Fitting an antibody to an AraC effector-binding domain

How can one binder satisfy both charged side chains, which are costly to strip of water, and the greasy surface beside them? That is the problem posed by this site on an AraC effector-binding domain-containing protein from Micrococcales. The binder is an antibody Fv. All structures and binding outcomes here are computational estimates, and none has been measured.

Target sequence: MEIVRGERVAQEIVGLHESVRMEELRDFFPRAMTAAGEALEARGVDPAGPPVALYEGMSEGTFEVTAGFPVPTGAAPSDDVVVAMLPGGATVEVIHEGSYDGLSDTYEELTAWFEENGMTPPTVMWEEYLVGPESGADPSHWQTRIVYPVG

Starting design: VH: EVQLVESGGGLVQPGRSLRLSCTASGFKFKHFWMSWVRQAPGKGLEWVAEILSEQLGNHTEYAESVKGRFTISRDDSKSIVYLQMNSLRTEDTALYYCTRDIHWSLSGFPFGISGSDVWGKGTTVTVSS VL: DIQMTQSPSSVSASVGDRVTITCRASQSIYKFLNWYQQKPGKAPKLLIYAASYLQSGVPSRFSGSGSGTDFTLTISSLQPEDFASYFCQQDLKYPLTFGGGTKVEME

Binder residues carry HC for heavy chain or LC for light chain, and all others belong to the target. Numbering is sequential along each chain.

At the start, target R26 forms salt bridges with HC E50 and HC D101, and has the acids E23 and D27 as neighbours. The binder's CDR-H3 loop lies across a nonpolar surface that includes target L25, F29, Y55, Y100 and Y129. Each trial modifies the best design so far, and only improvements are carried forward.

Problem 1. Is the LC L92D variant worth synthesizing if the goal is tighter binding?

Solution. No, it is predicted to bind far worse. The leucine in CDR-L3 rests against target R26 and D27. Aspartate offers less nonpolar surface and may repel D27, but this is an inference, since the variant cannot be placed reliably on the target.

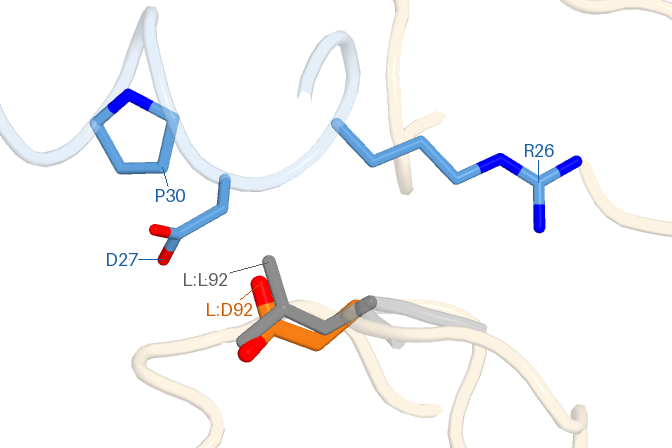
LC L92D beside target R26, D27 and P30, with the old side chain gray, the new one orange and target residues blue. Each close-up shows one of several predicted models, with close polar atoms joined by dashes; a bond that most other predictions lack is treated as absent in the text.

Problem 2. Does HC K28R leave binding better or worse than in the best design so far?

Solution. Neither; predicted binding is about equal. Arginine in CDR-H1 keeps the lysine's salt bridges to target D105 and E108, though it loses the close packing against them. Either positive side chain seems to suit this acidic helix, and lysine stays.

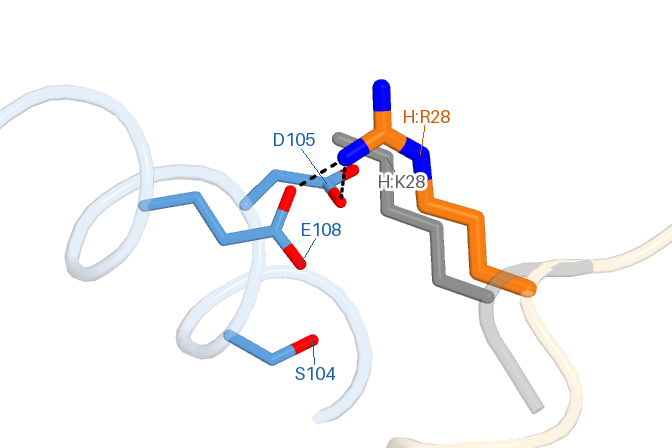
HC K28R with target S104, D105 and E108.

Problem 3. What affinity change is expected from HC W104F, HC F111Y and LC L92E together?

Solution. A large decrease is expected. In CDR-H3, HC W104 hydrogen-bonds to the backbone of target Y100 and lies along its helix, while HC F111 meets Y100, Y129 and P133. The mutations remove that hydrogen-bond donor, add a hydroxyl among nonpolar contacts and put an acid near target D27. No dependable complex emerges, and the blame cannot be divided.

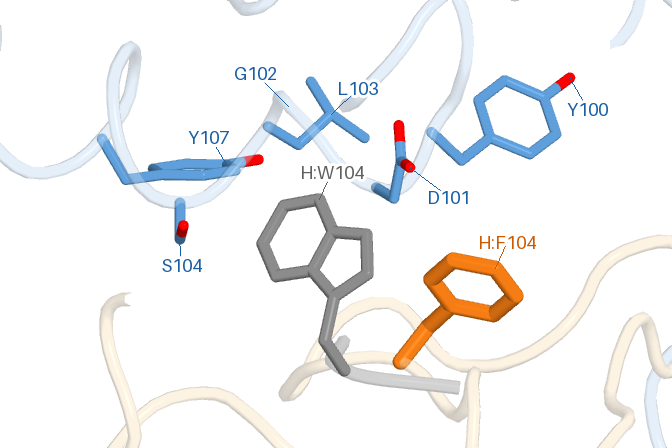
HC W104F with target Y100, D101, L103, S104 and Y107.

Problem 4. Does combining HC G108L with LC Y94K damage binding?

Solution. It does; modelled binding suffers greatly. HC G108 has no lasting target contact, while LC Y94 leans on target E23. Leucine may crowd CDR-H3, and lysine may be a poor substitute for the ring despite the nearby acid, but the new geometry is too uncertain to tell.

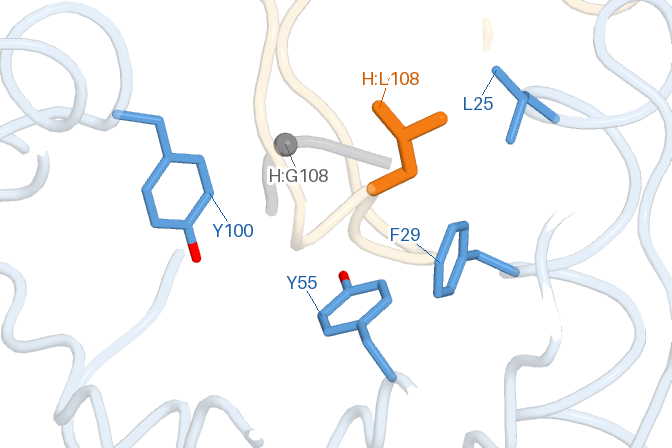
HC G108L with target L25, F29, Y55 and Y100.

Problem 5. Relative to the best design so far, is LC L96E a tighter or a looser binder?

Solution. Much looser, by prediction. This CDR-L3 leucine only grazes target R26, and the variant has no trustworthy bound arrangement. Since R26 already pairs with two binder acids, a third may pay to shed water and gain little in return.

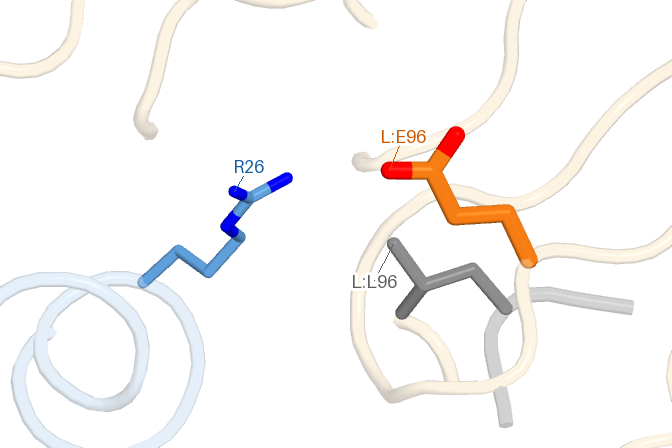
LC L96E with target R26.

Problem 6. Is HC H59R worth making for tighter binding?

Solution. No, its computed binding is far weaker. The CDR-H2 histidine sits against target M22. A long, charged arginine plausibly suits that nonpolar neighbour less than a compact ring does, although its own contacts remain unresolved.

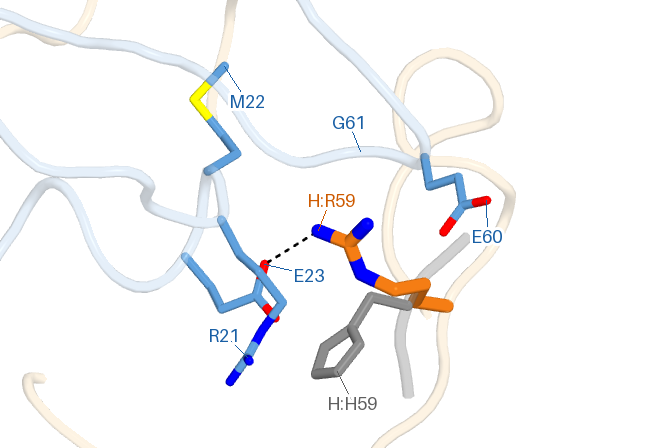
HC H59R with target R21, M22 and E23.

Problem 7. Does the antibody bind better or worse with LC Y94H?

Solution. Far worse, according to the prediction. The CDR-L3 tyrosine lies against target E23, and with histidine no convincing complex forms. The smaller, more polar ring may cover this part of the helix poorly.

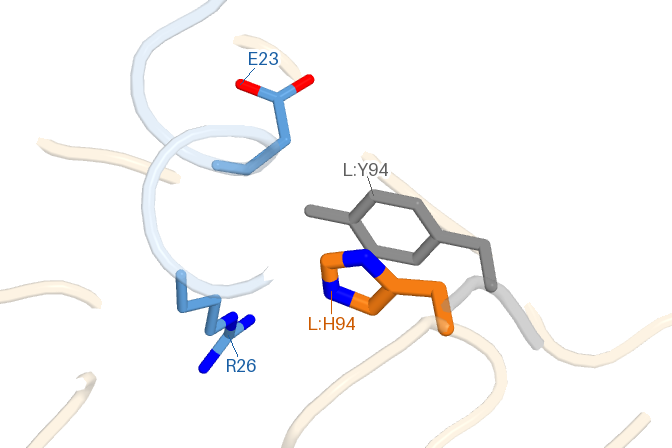
LC Y94H with target E23 and R26.

Problem 8. How is affinity expected to change with HC W33Q and LC L92H?

Solution. It is expected to fall sharply. HC W33 in CDR-H1 covers target L25 and R26, and LC L92 touches R26 and D27. Both replacements are more polar and may weaken the packing around R26, but their placement is uncertain and neither is tested alone.

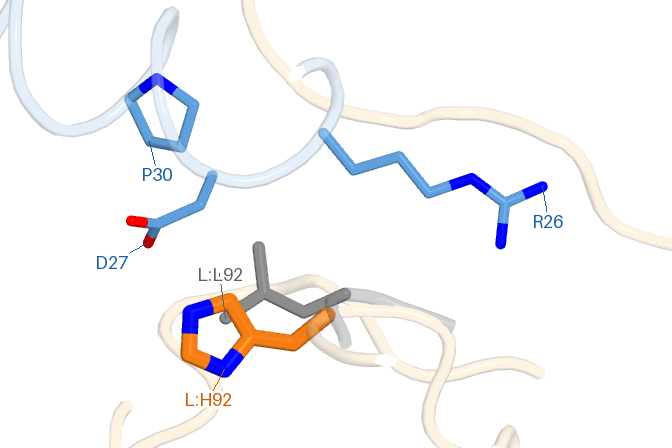
LC L92H with target R26, D27 and P30.

Problem 9. Does LC Y53L damage binding to the target?

Solution. It doesn't; predicted binding improves. Leucine in CDR-L2 gives up the tyrosine's hydrogen bond to the backbone of target P133 but still nestles against P133 and W142, so nonpolar contact appears sufficient here. Elsewhere, HC S107 gains contact with target Y100 and a hydrogen bond to E127, which may contribute. LC Y53L is carried forward.

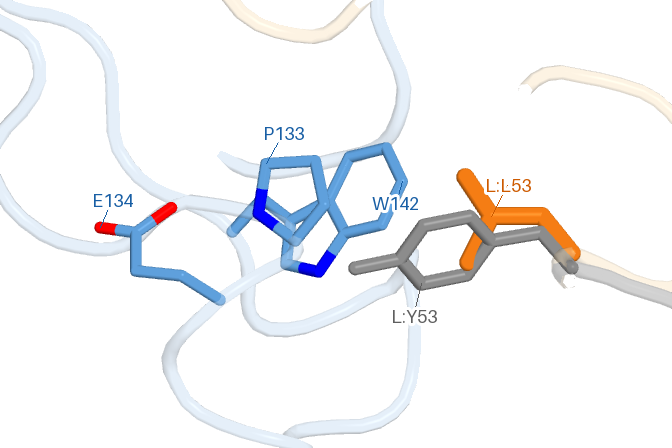
LC Y53L with target P133, E134 and W142.

Problem 10. Do HC F111P and LC F32N make a tighter or a looser binder than the best design so far?

Solution. A tighter one, as modelled. Proline keeps the phenylalanine's contact with target Y129 and trades Y100 and P133 for F29. In CDR-L1, asparagine merely brushes target R26 and P30, where the old ring presses against both. This trial alone cannot say which mutation helps, and both are carried forward.

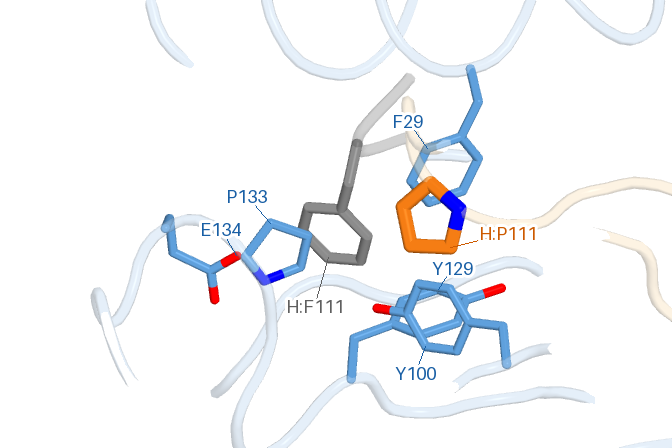
HC F111P with target F29, Y100, Y129 and P133.

Problem 11. Is a variant with HC S107F and LC Y49F worth synthesizing for tighter binding?

Solution. Probably not; predicted binding is essentially unchanged. In this design HC S107 lightly touches target Y55 and E127, whereas phenylalanine settles against Y55, F63 and M125. The framework mutation LC Y49F loses faint contacts with target P139 and W142. The added packing brings no net benefit in this pairing, and neither is kept.

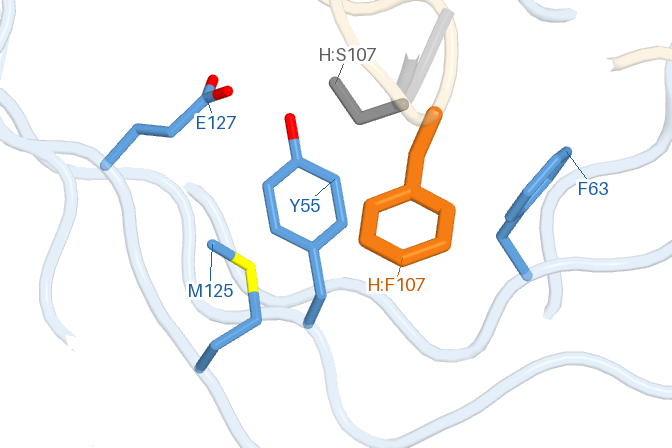
HC S107F with target Y55, F63, M125 and E127.

Problem 12. Does HC F32Y leave binding better or worse?

Solution. Neither; computed binding is about the same. The CDR-H1 phenylalanine rests on target D101, which tyrosine scarcely reaches. That contact seems to matter little, and phenylalanine stays.

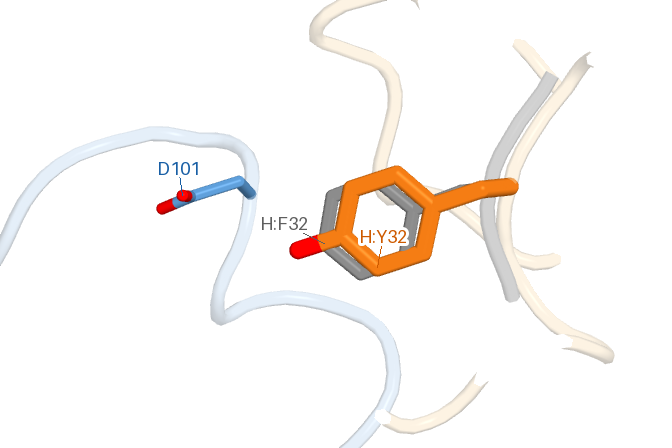
HC F32Y with target D101.

Problem 13. What is the expected affinity change for HC P111F?

Solution. An increase is expected. Restoring phenylalanine gives up the proline's contact with target F29, keeps Y129 and recovers Y100 and P133, suggesting that an aromatic side chain fits these rings better. The mutation is kept. The design now differs from that of trial 9 only by LC F32N, which therefore earns credit for the gain between them, although its sparse contacts do not explain why.

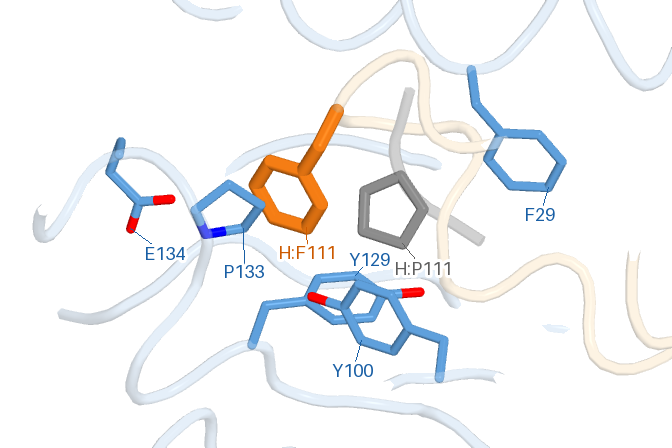
HC P111F with target F29, Y100, Y129 and P133.

Problem 14. Does HC D101E damage binding?

Solution. It does; predicted binding suffers. Both acids form a salt bridge with target R26, but with glutamate HC L106 loses contact with target L25 and F29, and HC S107 with Y100. The extra methylene may preserve the charge pair at the cost of shifting CDR-H3. Aspartate stays.

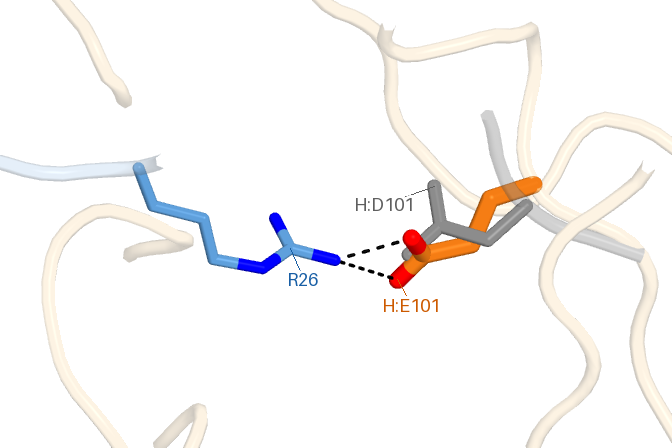
HC D101E with target R26.

Problem 15. Compared with the best design so far, is the variant with HC I113R and LC Y94F tighter or looser?

Solution. Far looser, by prediction. HC I113 lies against target Y100 and W142, where a charge may be unwelcome. LC Y94F keeps the ring that meets target E23 but removes its hydroxyl. No reliable bound structure results, and either mutation could be responsible.

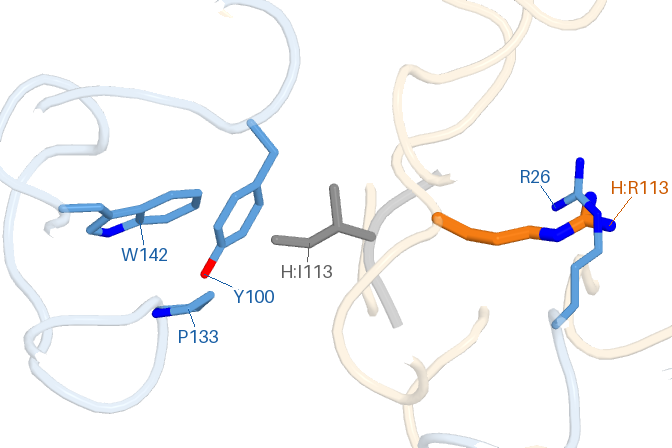
HC I113R with target R26, Y100, P133 and W142.

Problem 16. Is the combination of HC W104G, HC F109L and HC P110M worth making for tighter binding?

Solution. Yes, likely so, as predicted binding improves. Glycine gives up the tryptophan's contact with target Y107 and only skims D101 and S104. Leucine keeps the phenylalanine's contacts with target L25, R26 and F29. Methionine retains the proline's contacts with target F29, M33 and Y129, and also reaches A67 on a strand. Deeper nonpolar packing and a more flexible loop may both help, but no mutation is isolated. All three are kept.

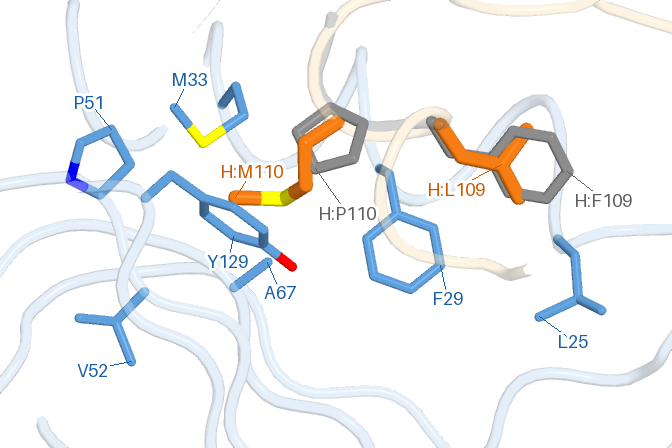
HC P110M and HC F109L with target L25, F29, M33, A67 and Y129.

Problem 17. Do HC E50W, HC G108H and LC N32M together damage binding?

Solution. They do; modelled binding suffers badly. Tryptophan in CDR-H2 replaces the salt bridge to target R26 with a glancing contact, and R26 also loses its packing with HC W33 and a hydrogen bond with HC S114. Histidine makes fuller contact with target Y100 than glycine does, while methionine, like asparagine, hardly touches R26. Disruption around R26 is a plausible cause, though the mutations are not separated. None is kept.

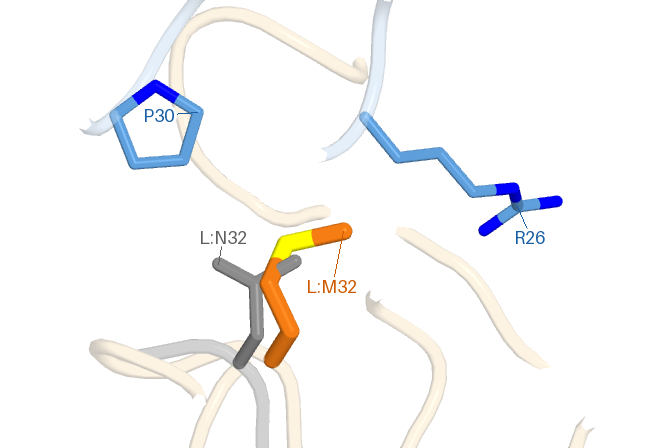
LC N32M with target R26 and P30.

The best design overall comes from trial 16. It carries HC W104G, HC F109L, HC P110M, LC F32N and LC Y53L, has a confidently modelled interface, and is predicted to bind far better than the start.

Final design: VH: EVQLVESGGGLVQPGRSLRLSCTASGFKFKHFWMSWVRQAPGKGLEWVAEILSEQLGNHTEYAESVKGRFTISRDDSKSIVYLQMNSLRTEDTALYYCTRDIHGSLSGLMFGISGSDVWGKGTTVTVSS VL: DIQMTQSPSSVSASVGDRVTITCRASQSIYKNLNWYQQKPGKAPKLLIYAASLLQSGVPSRFSGSGSGTDFTLTISSLQPEDFASYFCQQDLKYPLTFGGGTKVEME

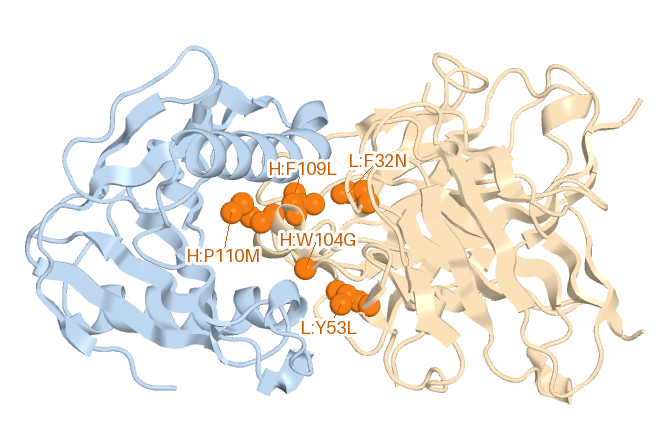
The whole final complex, with the target pale blue, the binder pale orange and side chains that differ from the start as orange spheres.

What does this target want from a binder? The predictions favor surrounding target R26 with acids at HC 50 and HC 101, the latter preferably aspartate, and tryptophan at HC 33. Along the same stretch of the target, they favor histidine at HC 59, tyrosine at LC 94 and leucines at LC 92 and LC 96, with asparagine preferred to phenylalanine at LC 32. Either lysine or arginine at HC 28 serves target D105 and E108.

On the nonpolar surface, they favor aliphatic side chains at HC 106, HC 109 and HC 110, an aromatic ring at HC 111, and isoleucine at HC 113 with leucine at LC 53 against target W142. Leucine at HC 109, methionine at HC 110 and glycine at HC 104 are supported only as a set.

The predictions argue against extra acids at LC 92 or LC 96, arginine at HC 59 and histidine at LC 94. Bulk at HC 108, charge at HC 113 and loss of the acid at HC 50 also look risky, though they appear only alongside other mutations. Overall, the favored binder preserves the existing charge pairs and refines the nonpolar fit around them.